Substitutions in a minibinder against the 3-isopropylmalate dehydratase small subunit

The target is the 3-isopropylmalate dehydratase small subunit: MKIWRYGDNIDTDMLFPGKYVYTCSIAEEIKPHLLEDLDPSFSKNVKEGDIIIAGKNFGCGSSREQPVIGLKAVGIKTVIAISYARIFYRSAINQGLFLIECPEAVEAYSDGDKVEIDMENGKIFVGNKTFIFPKLPEQIIAIRDAGGLLEYTRQKLKKR

The starting binder is: PSEHAPMFREMGANPGLRGYLELLKEEFAEEAEATLASLSPEEREALSREVKIIIADFDKALQ

Predicted starting complex, target first:
Amino acid sequence: MKIWRYGDNIDTDMLFPGKYVYTCSIAEEIKPHLLEDLDPSFSKNVKEGDIIIAGKNFGCGSSREQPVIGLKAVGIKTVIAISYARIFYRSAINQGLFLIECPEAVEAYSDGDKVEIDMENGKIFVGNKTFIFPKLPEQIIAIRDAGGLLEYTRQKLKKR
Amino acid sequence: PSEHAPMFREMGANPGLRGYLELLKEEFAEEAEATLASLSPEEREALSREVKIIIADFDKALQ
Repeated sequence: MKIWRYGDNIDTDMLFPGKYVYTCSIAEEIKPHLLEDLDPSFSKNVKEGDIIIAGKNFGCGSSREQPVIGLKAVGIKTVIAISYARIFYRSAINQGLFLIECPEAVEAYSDGDKVEIDMENGKIFVGNKTFIFPKLPEQIIAIRDAGGLLEYTRQKLKKR
Repeated sequence: PSEHAPMFREMGANPGLRGYLELLKEEFAEEAEATLASLSPEEREALSREVKIIIADFDKALQ
């Protein structure tokens, strides 16, 4: 597992260059260009299970789906940031990329620290320190597994 | 209120989860509208009542 550490205001053009937005729409087209301008080594070296650590306003700028599609497709387990732009946050939720907002963990991280994430209990381990983040309630998983909240509701009504 | 109301309240009060709650409401409302339009009058009545309760719970949690 590699940690990709970046700063504040990582915008959607830094994540995926705007010049490709209208020509790249599926994961295989998007992946080679991820972070092309910010960190050209990223797309070449990123592996399944890697983590991004970033600062404030991650995903700011124009609304685009490609950054989230790409990050998920290359196997980024999660992003840990101080804060997220609202539009990026919604895109990540809609597409199933897990985002953690934990300023304390970002501030505690130093290069070379071991980072572990316990998704089940909402905990992040950075070196010898432990931080808590809000996890999705288990009921949300059941709702998604049923095919959405409406389908969950219909199934419950039929069992009456 | 629906069985979801406590969970919605918890999510709406948490800045890290509020965006997810908004998305969940939008998806639910869109699917409910389409599904209710396709149902028989009898099936529609029961689901419509539950949908209204759930939407009210979303709105309260997001106020």

All structures and effects on binding here are computed predictions, and none has been measured.

Trial 1 gives the binder His4→Phe, Gly16→Ala, Tyr20→Phe and Leu23→Asp, which are predicted to leave it about as good as the starting design. Phe4 reaches further than histidine, adding the target's Gln139 and Ile143, while Asp23 exchanges contact with target Ile93 for a salt bridge to Arg86. Phe20 loses touch with target Leu136 and Ile140, and the hydrogen bonds from binder positions 16 and 20 disappear. Gains and losses may cancel, and the starting design remains the current lead.

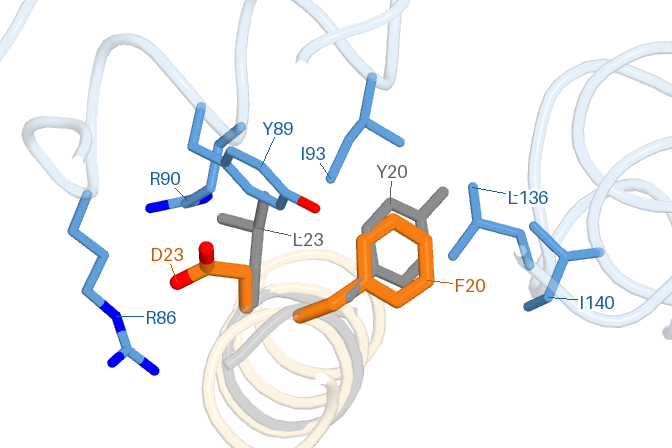
Tyr20→Phe and Leu23→Asp near target Arg86, Tyr89, Arg90 and Ile93, with the old binder overlaid on the new pose, old side chains gray, new ones orange and target residues blue. Throughout, dashed lines are the polar contacts of just the one model drawn; the text follows the consensus of the predictions, so the two can differ.

Trial 2 makes Glu3→Gly, His4→Asp, Met11→Trp and Leu23→Arg, after which predicted binding is far worse than that of the current lead. The variant cannot be placed reliably, so we have only the old contacts to reason from. Binder Glu3 pairs with target Lys156, His4 lies against target Leu149 and Tyr152, and Met11 covers target Pro137 and Ile140. Removing the salt bridge while putting charge and bulk onto nonpolar surfaces is a plausible cause.

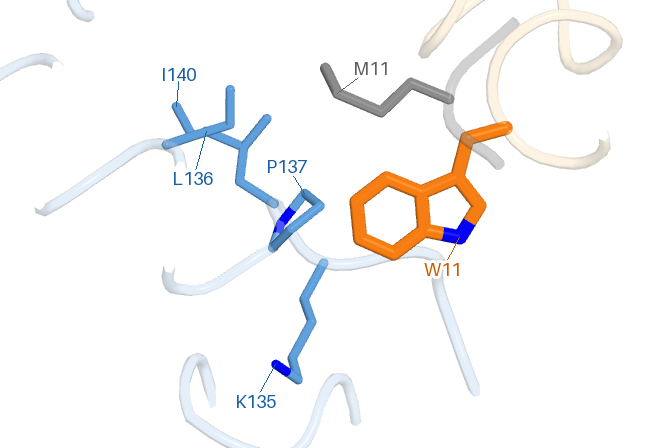
Met11→Trp, overlaid on the earlier pose, beside target Leu136, Pro137 and Ile140.

In trial 3, Glu3→Leu, Glu26→Leu, Val51→Leu and Ile54→Arg make computed binding much weaker. Again no dependable pose emerges. Leucines cannot maintain the glutamates' salt bridges to target Lys156 and Arg90, and arginine puts a long, charged side chain where binder Ile54 rests on target Thr153. Any of these could contribute.

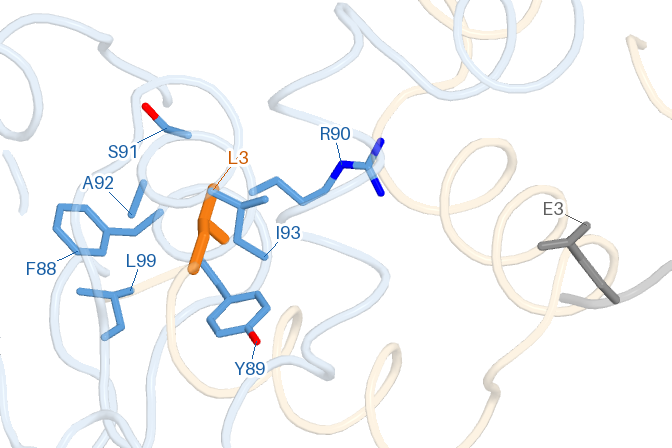
Glu3→Leu, overlaid on the earlier pose, with target Tyr89, Arg90 and Ile93 among the residues drawn.

Trial 4 combines Glu3→Trp, Phe8→Tyr, Asn14→Phe and Leu23→Thr, and pushes predicted binding sharply downward. The new contacts are uncertain, but tryptophan cannot supply the charge that pairs with target Lys156, and threonine offers target Ile93 less nonpolar surface than leucine does.

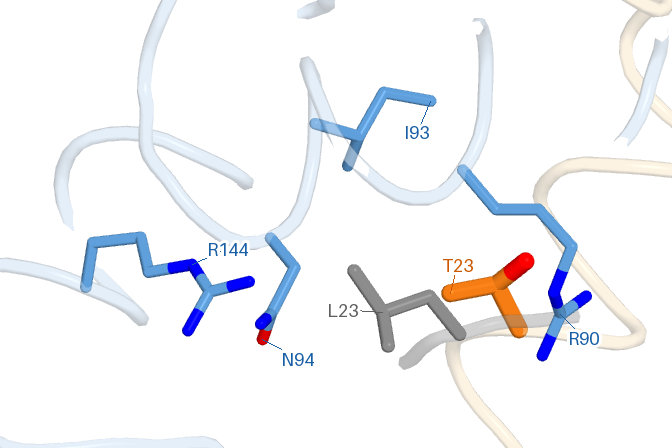
Leu23→Thr, overlaid on the earlier pose, near target Arg90, Ile93 and Asn94.

Trial 5 brings His4→Phe, Glu10→Gln, Gly16→Ala and Leu23→Ala, which are expected to leave the binder level with the current lead. In the first helix, Phe4 again picks up target Ile143, and in the following loop Ala16 meets target Pro134. The short Ala23 only grazes target Arg90 and Ile93, and binder Tyr20 loses its hydrogen bond to target Arg144. It looks like another even trade.

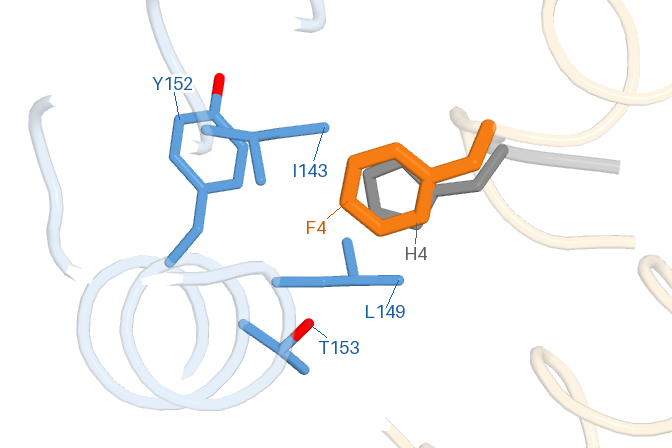
His4→Phe among target Ile143, Leu149, Tyr152 and Thr153.

After Gly16→Ala, Ala29→Lys, Leu47→Phe and Arg49→Lys in trial 6, modelled binding is worse than that of the current lead. Leu47, in the binder's third helix, fits among target Leu150, Arg154 and Leu157, whereas phenylalanine keeps only Leu150. Binder Glu50 also leaves target Thr153, and Tyr20 lets go of target Ile140 and Arg144. Neither lysine makes a lasting contact and Ala16 has been tolerated before, so a poorly fitting ring at 47 is the likeliest cause.

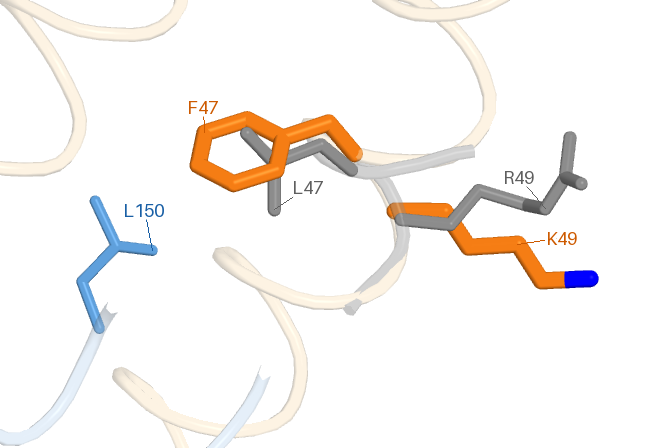
Leu47→Phe and Arg49→Lys with target Leu150, the old binder overlaid on the new pose.

In trial 7, His4→Phe, Leu23→Glu, Glu26→Asp and Leu47→Phe make predicted binding weaker. The pose is too uncertain to read contacts from. The ring at 47 is again a suspect, and the shorter Asp26 may struggle to reach target Arg90.

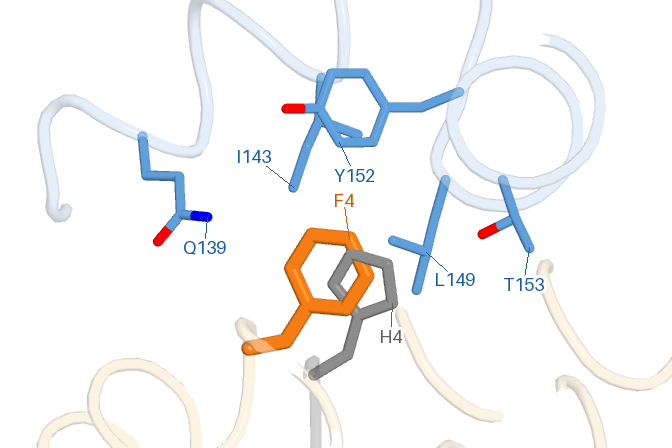
His4→Phe with target Gln139, Ile143, Leu149 and Tyr152.

Trial 8 introduces Asn14→Leu, Gly16→Tyr, Ala32→Tyr and Val51→Tyr, driving computed binding far down. In the current lead, the Gly16 backbone hydrogen bonds to target Tyr89, while Ala32 and Val51 just brush target Leu150. There may be no room for tyrosines at these sites, though without a trustworthy pose that remains an inference.

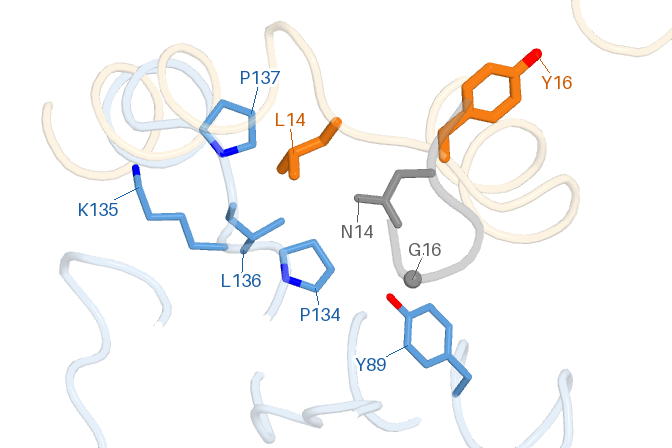
Gly16→Tyr and Asn14→Leu, overlaid on the earlier pose, near target Tyr89 and Pro134 through Pro137.

Trial 9 makes Glu31→Lys, Ala37→Pro, Ser40→Gly and Ala46→Glu, which are predicted to give a better binder than the current lead. Lys31 keeps the contact with target Leu150, and Glu46 is long enough to lie against target Leu157, which alanine hardly reaches. Elsewhere, binder Glu43 gains a salt bridge to target Arg154, Glu27 meets target Asn94 and Leu47 adds target Thr153, although Tyr20 and Thr35 lose target Arg144 and Arg154, respectively. Pro37 and Gly40 lie off the interface but might adjust the turn between the second and third helices. No single substitution can take the credit, and all four carry forward in the new current lead.

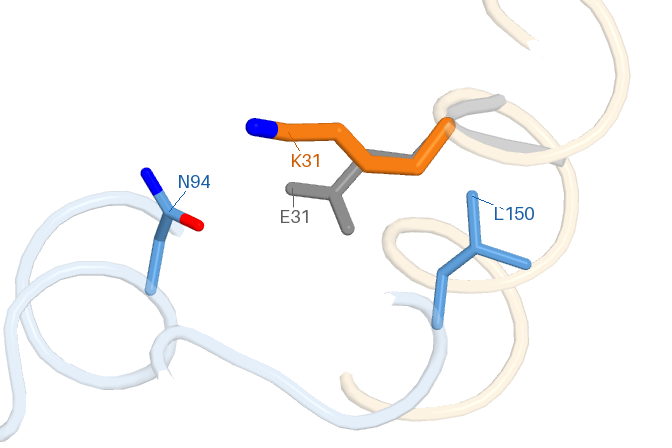
Glu31→Lys with target Asn94 and Leu150, the old binder overlaid on the new pose.

With Glu3→Thr, Asn14→Ile, Leu47→Ser and Glu50→Leu in trial 10, predicted binding falls below that of the current lead. The small, polar Ser47 no longer holds the target helix running from Leu150 to Leu157, and the salt bridges from binder Glu3 and Glu50 to target Lys156 and Arg160 are gone. New contacts, including Ile14 with target Pro134 and Leu50 with target Leu157, apparently do not compensate.

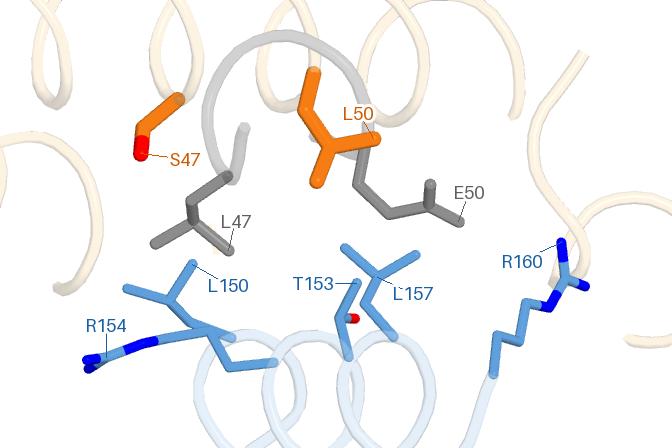
Leu47→Ser and Glu50→Leu facing target Leu150, Thr153, Arg154, Leu157 and Arg160.

In trial 11, Met11→Leu, Asn14→Thr, Gly16→Leu and Lys31→Met make modelled binding much weaker. No reliable pose is available to explain it. Branched leucine may fit target Pro137 and Ile140 less well than flexible methionine, or the binder's loop may not accept a large residue at 16.

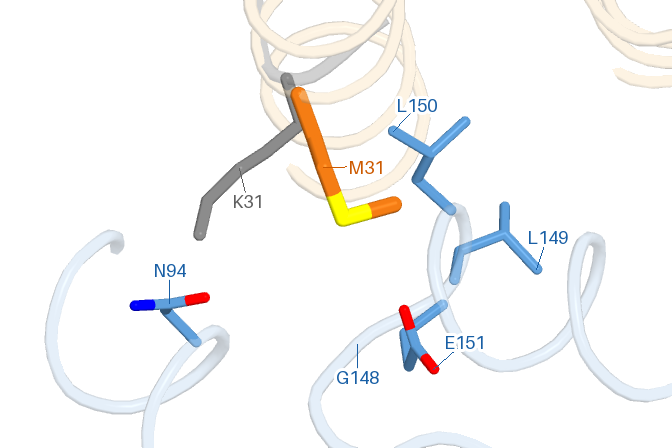
Lys31→Met, overlaid on the earlier pose, near target Asn94, Leu149 and Leu150.

Trial 12 combines Glu3→Leu, Met7→Phe, Asn14→Tyr and Leu47→Ile, and moves expected binding downward. Phe7 adds target Ile143, but Leu3 can only lean on target Lys156 without pairing with its charge. Ile47 retains just Arg154 on the target, suggesting that leucine's shape matters as well as its hydrophobicity. The binder's second helix also loses contacts with target Ile93, Asn94 and Leu136.

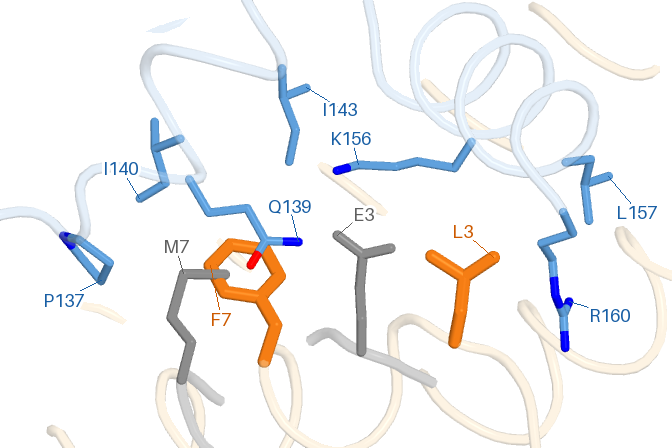
Met7→Phe and Glu3→Leu with target Pro137, Gln139, Ile140, Ile143 and Lys156.

Trial 13 brings His4→Tyr, Met11→Gly, Glu27→Ile and Phe28→Met, predicted to leave a far poorer binder than the current lead. Its placement on the target is unresolved. Glycine removes the side chain covering target Pro137 and Ile140 and may loosen the first helix, while Met28 gives up the ring that sits on target Leu149 and Leu150.

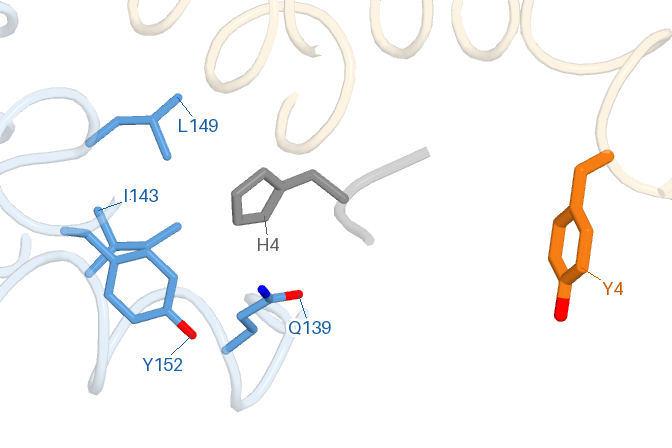
His4→Tyr, overlaid on the earlier pose, beside target Gln139, Ile143, Leu149 and Tyr152.

After Asn14→Leu, Gly16→Val, Glu27→Gln and Glu50→Tyr in trial 14, computed binding is far worse than that of the current lead. Gln27 still touches target Arg90 but cannot form the salt bridge, Tyr50 trades target Thr153 and Arg160 for Leu157, and binder Glu26 loses its pairing with target Arg86. Val16 meets target Pro134 as binder Leu17 leaves it. The lost charge pairs and a disturbed loop could both be responsible.

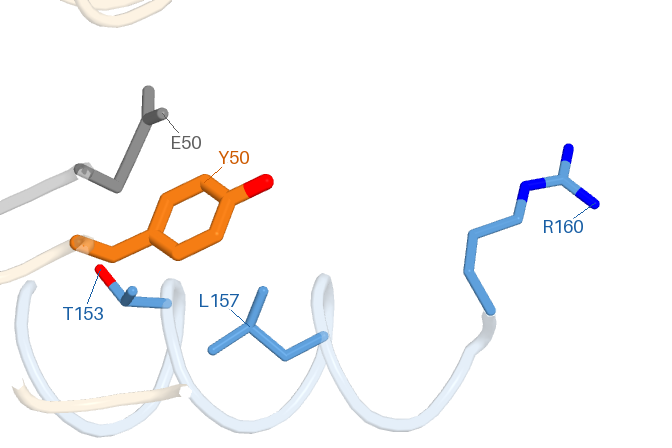
Glu50→Tyr with target Thr153, Leu157 and Arg160.

In trial 15, His4→Phe, Glu33→Arg, Glu42→Lys and Ile55→Leu make essentially no difference to predicted binding. Of these, only Phe4 engages the target, again adding Gln139 and Ile143. Binder Glu3 loses a hydrogen bond to target Tyr152 and Glu46 slips off target Leu157, perhaps offsetting that gain. The current lead stays.

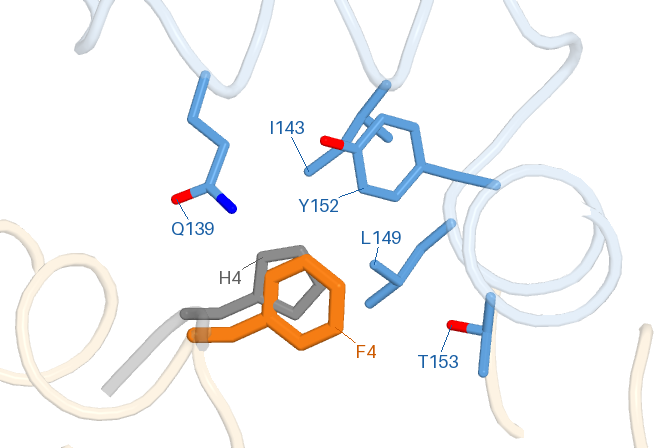
His4→Phe against target Gln139, Ile143, Leu149 and Tyr152.

Trial 16 combines His4→Phe, Leu23→Val, Glu27→Ile and Pro41→Gly, and pushes predicted binding strongly upward. Ile27 gives up a salt bridge but lies across target Arg90, Ile93 and Asn94, while Val23, a helical turn away, retains target Tyr89, Arg90 and Ile93. Phe4 makes its familiar broader contact, and Gly41 stays off the interface. Since Phe4 has not lifted earlier variants, better nonpolar cover around target Ile93 is an attractive explanation. However, Ile27 also appears in the much poorer variant of trial 13, so the credit belongs to the combination, which is kept whole.

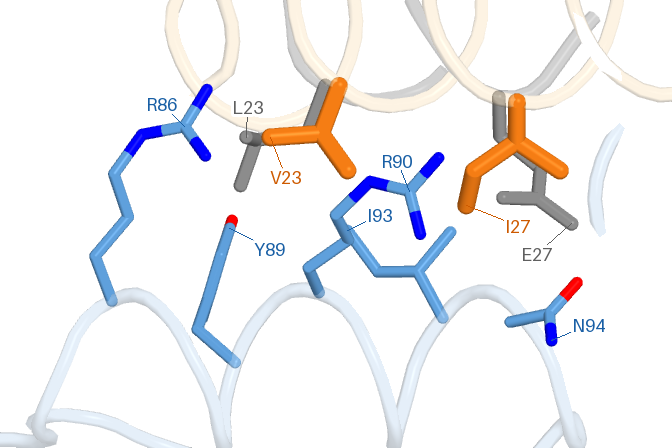
Leu23→Val and Glu27→Ile facing target Arg86, Tyr89, Arg90, Ile93 and Asn94.

The best design overall carries the substitutions of trials 9 and 16 and is predicted, with a confidently modelled interface, to bind far better than the start: PSEFAPMFREMGANPGLRGYLEVLKEIFAEKAEATLPSLGGEEREELSREVKIIIADFDKALQ

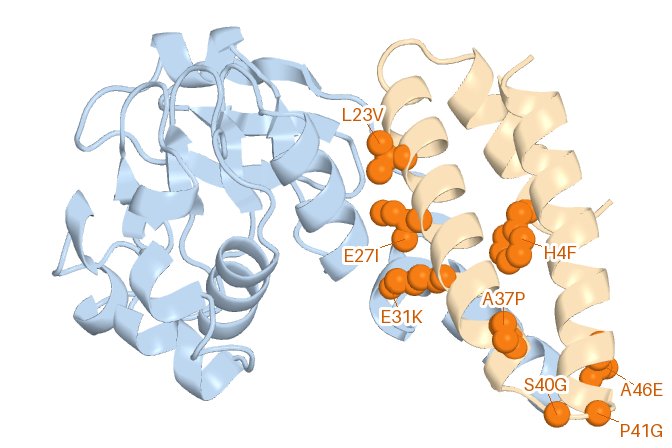
The final complex, with the target pale blue, the binder pale orange and side chains that differ from the start as orange spheres.

For this target, the predictions favor a closely fitted nonpolar face. On the binder's first helix, that means Phe4 against target Ile143, Leu149 and Tyr152, with flexible methionines at 7 and 11 over target Pro137 and Ile140. The second helix sets Tyr20 and the branched Val23 and Ile27 around target Ile93, and Phe28 on target Leu149 and Leu150. The third places Leu47 among target Leu150, Arg154 and Leu157. Around this face, the target's basic residues favor acidic partners: binder Glu3, Glu26, Glu30, Glu43 and Glu50 pair with target Lys156, Arg86, Arg90, Arg154 and Arg160, respectively.

The predictions argue against removing the charge at binder positions 3 and 50, replacing Met11 or Leu47 even conservatively, and crowding the loop at 14 and 16. Because every substitution comes with others, these preferences are inferred from recurring patterns, and none is established on its own.